A nanobody against replication factor A protein 3

The target is replication factor A protein 3 from Sordariomycetes.

Target sequence: MEPISTPRVSGRYIESYINKNVMIVGKVIQVRGTEALIDADGQISINLTAQEHLTPGNACQIIGKVNTDLSIKVLTSKDLGDNVDYNVVQSVVDATQQYREMFVFDN

Starting nanobody, numbered sequentially along the chain: QVQLQESGGGLVQAGGSLRLSCTTSGFIDSVAYVSWFRQAPGEEREFVGRIWNDVGATRYADSVKGRFTISRDNAKNTFYLQMNSLKTEDTAVYYCAAKLYYEPDEYWGQGTQVTVSS

All structures and binding outcomes here are computed predictions, with no measurements behind them.

Round 1 tries Y33N+K99R. The binder's Y33, in CDR1, rests against target S45, and its K99, in CDR3, forms a salt bridge with target E35. Against the target, the pair makes for an essentially unchanged binder in prediction, so the starting design remains the reference, the best design so far. N33 only grazes the target, while R99 bonds to target N47 and D69, perhaps offsetting the lost contacts.

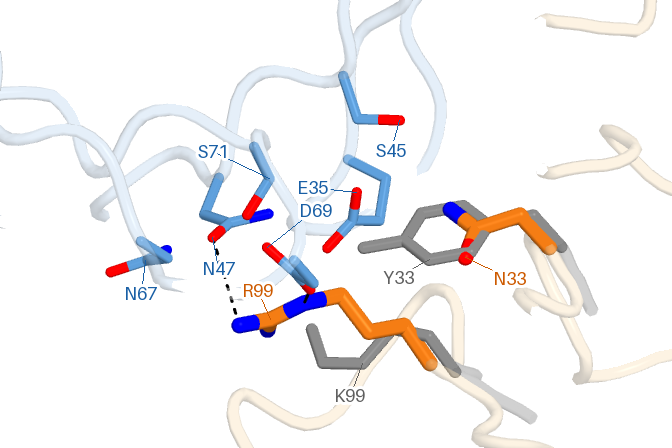
K99R and Y33N near target E35, S45, N47 and D69, with old side chains gray, new ones orange and target residues blue. Dashes in these pictures mark polar contacts in a single prediction; the description keeps to bonds found in a majority of the models.

Round 2 tries R50Y+D54L+Y101W. In CDR2, R50 pairs with target D69, and D54 bonds to target Q30 and R32. In CDR3, Y101 touches target Q30, R32 and T34. Computationally, this variant binds comparably to the reference and is not kept. Y50 hydrogen-bonds to the target backbone at Q43 and S45, L54 lies against target R32, and W101 covers target R32 and E35. These contacts may compensate for the missing salt bridges.

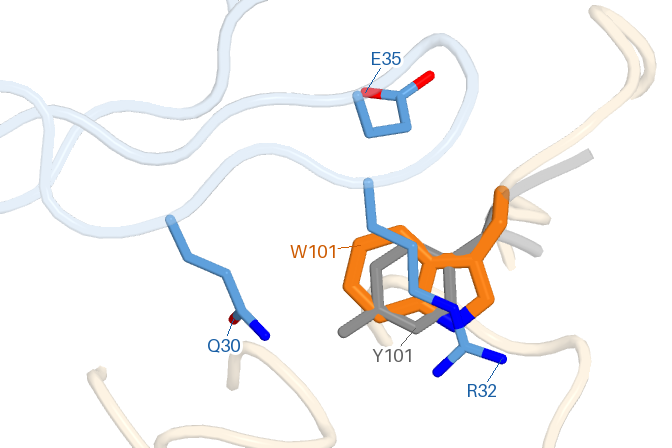
Y101W beside target Q30, R32 and E35.

Round 3 tries K99R+Y101N+Y102Q, changing the lysine paired with target E35 and the tyrosines lying on target R32 and G33. As a variant of the reference, it is predicted to be a far weaker binder. No reliable binding arrangement emerges, so contacts cannot explain the result, though removing both rings may contribute.

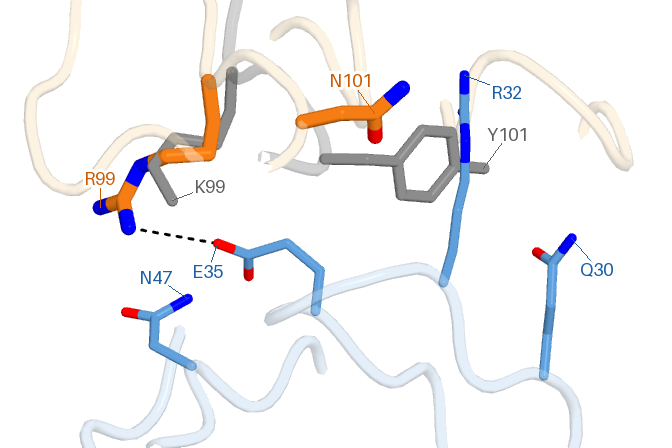
Y101N and K99R with target Q30, R32, E35 and N47.

Round 4 tries Y102D, replacing the ring that rests on target G33. The prediction is weakened binding relative to the reference. D102 hydrogen-bonds to target T34, but the binder's Y101 loses its bond to target Q30 and its backbone pairing with target T34. The aspartate may pull this version of the loop into a poorer fit.

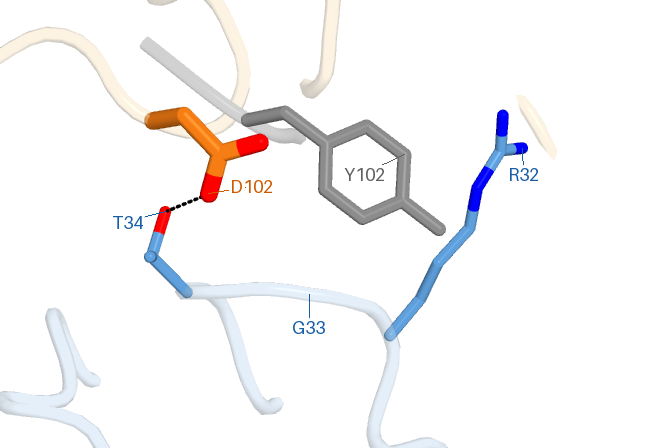
Y102D beside target R32, G33 and T34.

Round 5 tries Y101H+E103H. Y101 lies on target R32 and bonds to target Q30 and T34, while E103 only brushes that threonine. Against the target, the pair is expected to make for a worse binder. H101 keeps the backbone bonds and trades target Q30 for R32 as a hydrogen-bond partner. Its smaller ring may cover the patch less well, but neither edit is tested alone.

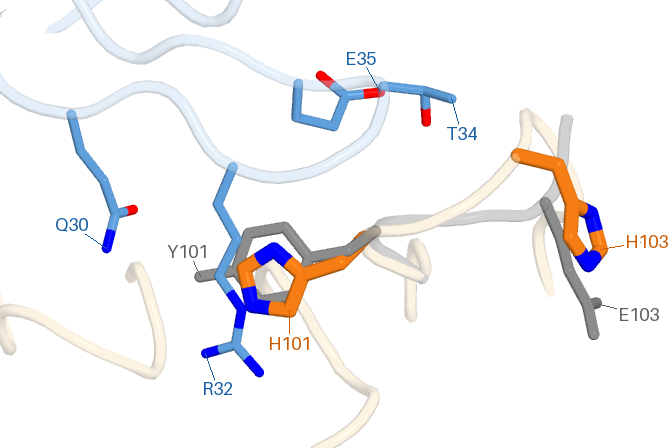
Y101H and E103H with target Q30, R32, T34 and E35.

Round 6 tries R50K+T58Y+R59Y in CDR2. R50 holds target D69 by both side chain and backbone, T58 skims target Q43, and R59 bonds to the backbone of target G11. Computationally, this variant binds less favorably than the reference. K50 bonds to target S45, Y58 stays peripheral, and Y59 meets target I14 and L70. Losing both arginines' bonds may cost more than these contacts return.

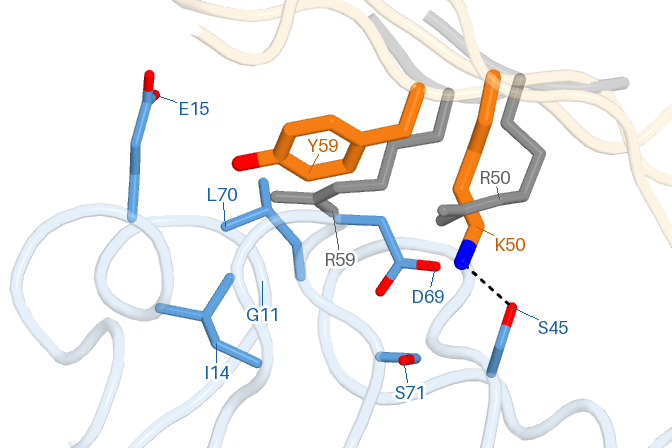
R59Y and R50K near target G11, I14, S45, D69 and L70.

Round 7 tries L100F+Y101F+Y102R. In CDR3, L100 scarcely reaches target T34 and E35, while the tyrosines cover target R32 and G33. The variant is modelled as a far weaker binder than the reference. Its placement on the target is uncertain, leaving no contacts by which to assign the loss.

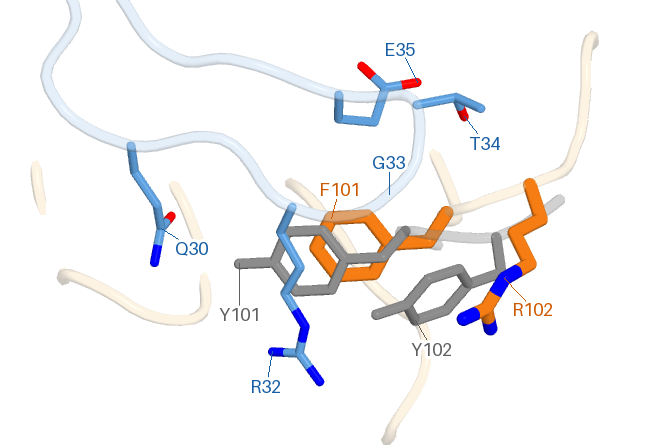
Y101F and Y102R with target Q30, R32, G33, T34 and E35.

Round 8 tries Y33R+Y101R+Y102I, replacing tyrosines that sit against target S45, R32 and G33, respectively. Against the target, these edits make for a much worse predicted binder. No dependable complex is obtained. Repulsion between the binder's R101 and target R32 is plausible, but cannot be separated from the other changes.

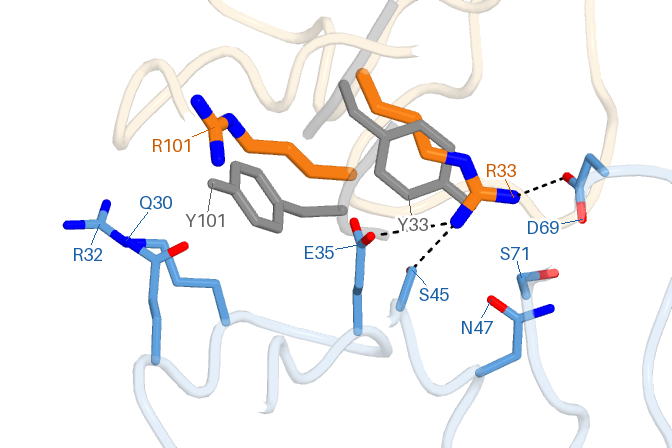
Y101R and Y33R near target Q30, R32, E35, S45 and D69.

Round 9 tries K99G, removing the side chain that pairs with target E35. Computationally, the glycine variant binds far less favorably than the reference. It finds no well-defined position on the target. Glycine offers no side-chain contact and may also loosen the base of CDR3.

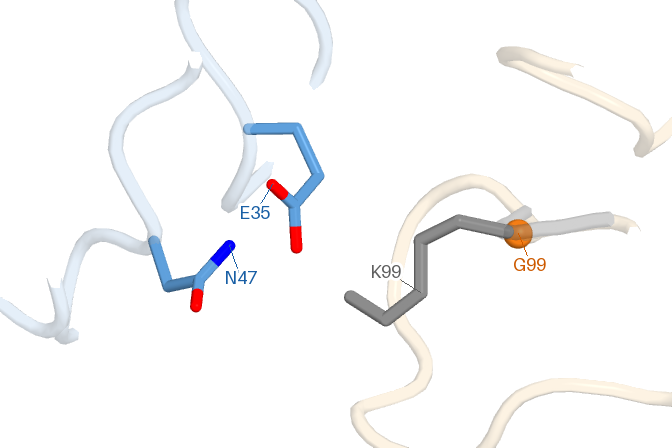
K99G with target E35 and N47.

Round 10 tries Y101W alone, replacing the tyrosine that lies on target R32 and bonds to target Q30 and T34. This variant is predicted to be a stronger binder and becomes the reference. W101 gives up the hydrogen bond to target Q30 but spreads across target Q30, R32 and E35, with its backbone bonds intact. The broader ring probably suits the flat face of the arginine and the carbon stems of its neighbors.

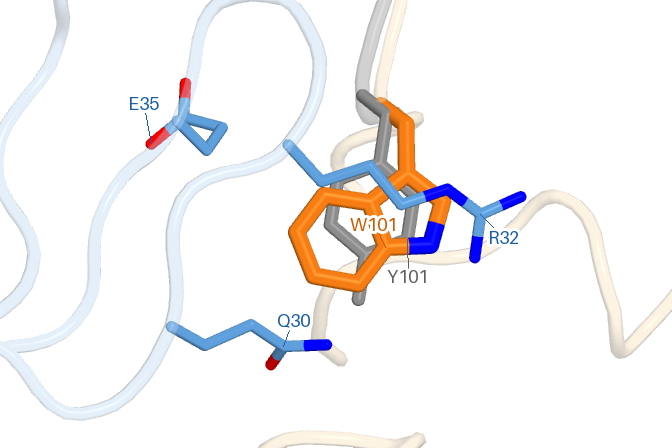
Y101W among target Q30, R32 and E35.

Round 11 tries V31I, at a CDR1 position with no lasting target contact. Predicted binding is about unchanged relative to the reference, and valine stays. Isoleucine also fails to engage the target, which probably explains why the extra carbon matters little.

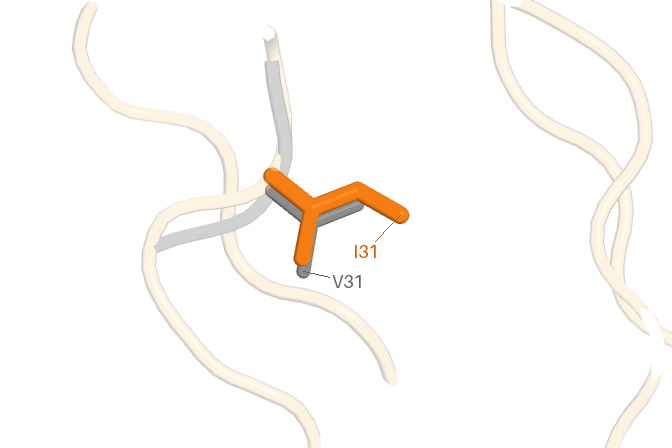
V31I, with no target residue near enough to draw.

Round 12 tries D54E+E106D. D54 bonds to target Q30 and R32, while E106, in CDR3, sits near the similarly charged target D69. Against the target, the pair makes for a better predicted binder and joins Y101W in the reference. E54 keeps the same partners and D106 withdraws from the target, although W101 loses its backbone bonds to target T34. The shorter acid at 106 may ease repulsion, but either edit could supply the gain.

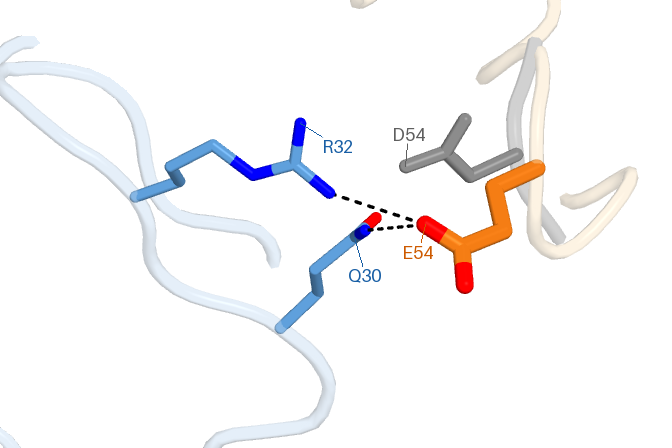
D54E beside target Q30 and R32.

Round 13 tries W52H. This CDR2 tryptophan lies across target E35, A36, L37 and S45 and hydrogen-bonds to the serine. Computationally, the histidine variant binds far less favorably than the reference. H52 touches target L37 and bonds to target Q30, while the binder's Y33 loses its hold on target E35. The small, polar ring seems unable to fill the tryptophan's place.

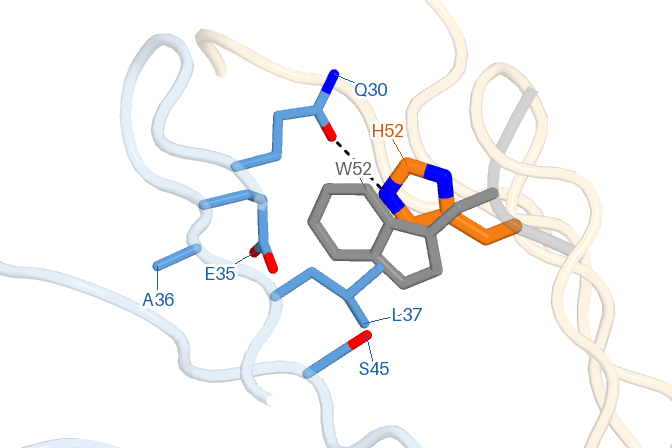
W52H with target Q30, E35, A36, L37 and S45.

Round 14 tries W52V, replacing the same ring over the target's strands. The variant is expected to be a far weaker binder than the reference. No trustworthy arrangement is found. Taken with the histidine result, this suggests that the site needs a broad surface, which a small hydrophobic group cannot provide.

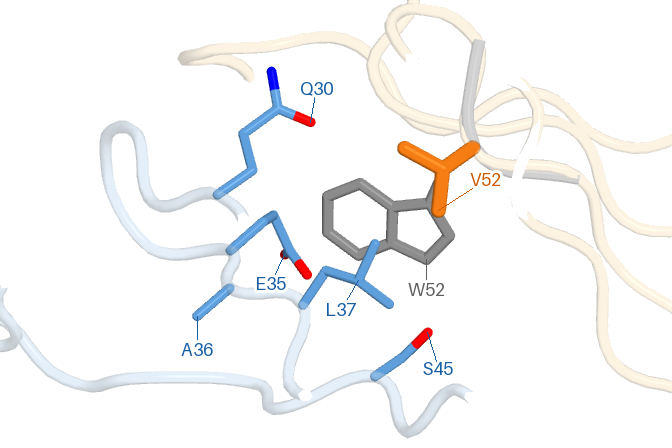
W52V laid onto the reference's pose, with target Q30, E35, A36, L37 and S45.

Round 15 tries A57S, at a CDR2 alanine resting against target Q43. The prediction is weakened binding relative to the reference. S57 touches the same residue, so the contacts do not explain the loss. One possibility is that the hydroxyl sheds water without gaining a partner.

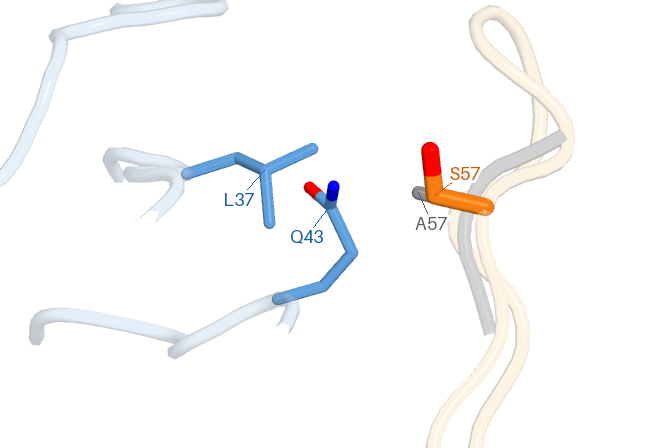
A57S beside target L37 and Q43.

Round 16 tries K99T, where the lysine both lies along target E35 and pairs with its charge. Against the target, the edit makes for a worse predicted binder. T99 still touches target E35 but cannot form a salt bridge. As with glycine, the loss of length, positive charge or both may be responsible.

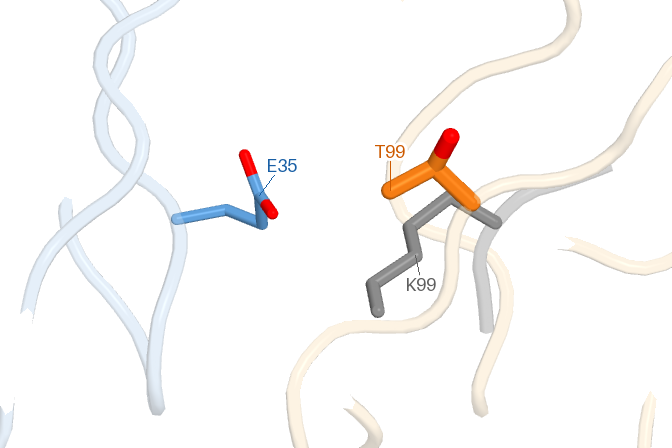
K99T with target E35.

Round 17 tries N53R+E54D+W101E. N53, in CDR2, has no persistent target contact, E54 bonds to target Q30 and R32, and W101 covers target Q30, R32 and E35. Computationally, this variant binds more favorably than the reference and replaces it. E101 now joins the restored D54 in forming salt bridges with target R32, which also bonds to the binder's backbone at D29 and V31. Enclosing that arginine may outweigh the nearby positive charge of R53 and the loss of K99's salt bridge to target E35, though no single edit can be credited.

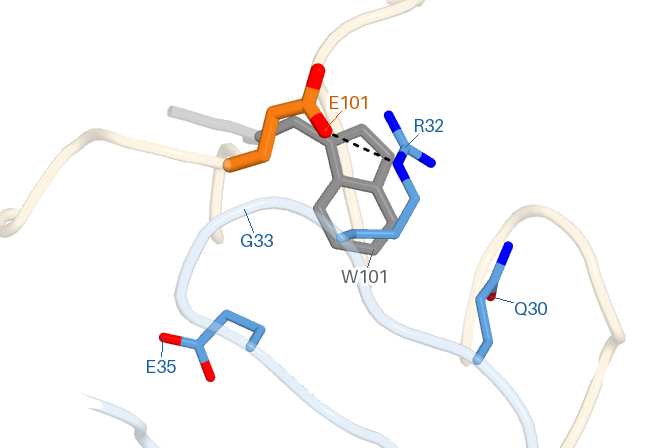
W101E among target Q30, R32, G33 and E35.

Round 18 tries Y102D in this new setting, where the tyrosine still rests on target G33. The variant is predicted to be about as effective a binder as the reference, which is retained. D102 makes no sustained target contact. Since the same edit is harmful in round 4, its cost appears to depend on the surrounding residues.

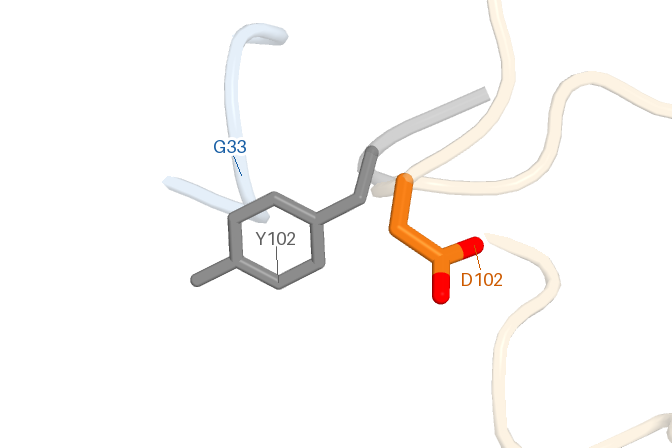
Y102D with target G33.

The best design overall is that of round 17, which differs from the start by N53R+Y101E+E106D. It is predicted to bind far better than the start, with a confidently modelled interface.

Its sequence: QVQLQESGGGLVQAGGSLRLSCTTSGFIDSVAYVSWFRQAPGEEREFVGRIWRDVGATRYADSVKGRFTISRDNAKNTFYLQMNSLKTEDTAVYYCAAKLEYEPDDYWGQGTQVTVSS

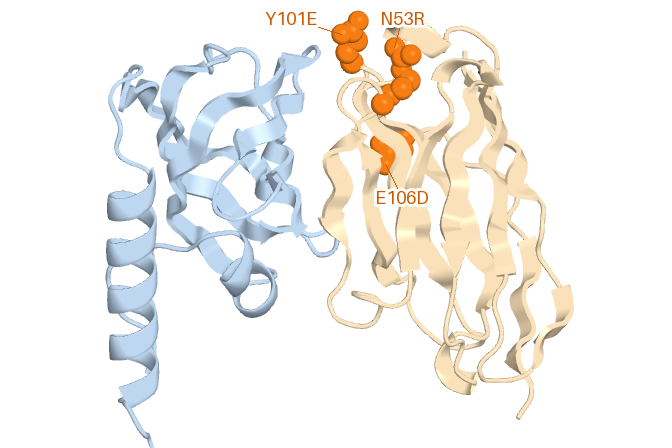
The whole final complex, with the target pale blue, the binder pale orange and side chains that differ from the start as orange spheres.

The predictions favor a binder that surrounds target R32 and covers the adjoining strands. Tryptophan at binder position 52 supplies that cover, reaching target Q30, R32, E35, A36 and L37. An acid at binder position 54 pairs with the arginine, while position 101 can meet it with tryptophan or, alongside R53 and D54, with glutamate. Binder position 99 favors a long, basic side chain near target E35, and position 57 prefers alanine to serine.

Elsewhere, the best design keeps R50 and the framework residues F37 and F47 against target D69, and R59 against target G11, though none is tested alone. A short side chain at binder position 106 may help keep negative charge away from target D69. The predictions argue against shrinking the binder's W52 or K99, replacing R50 and R59 together, or making multiple edits that remove both tyrosines at 101 and 102 at once.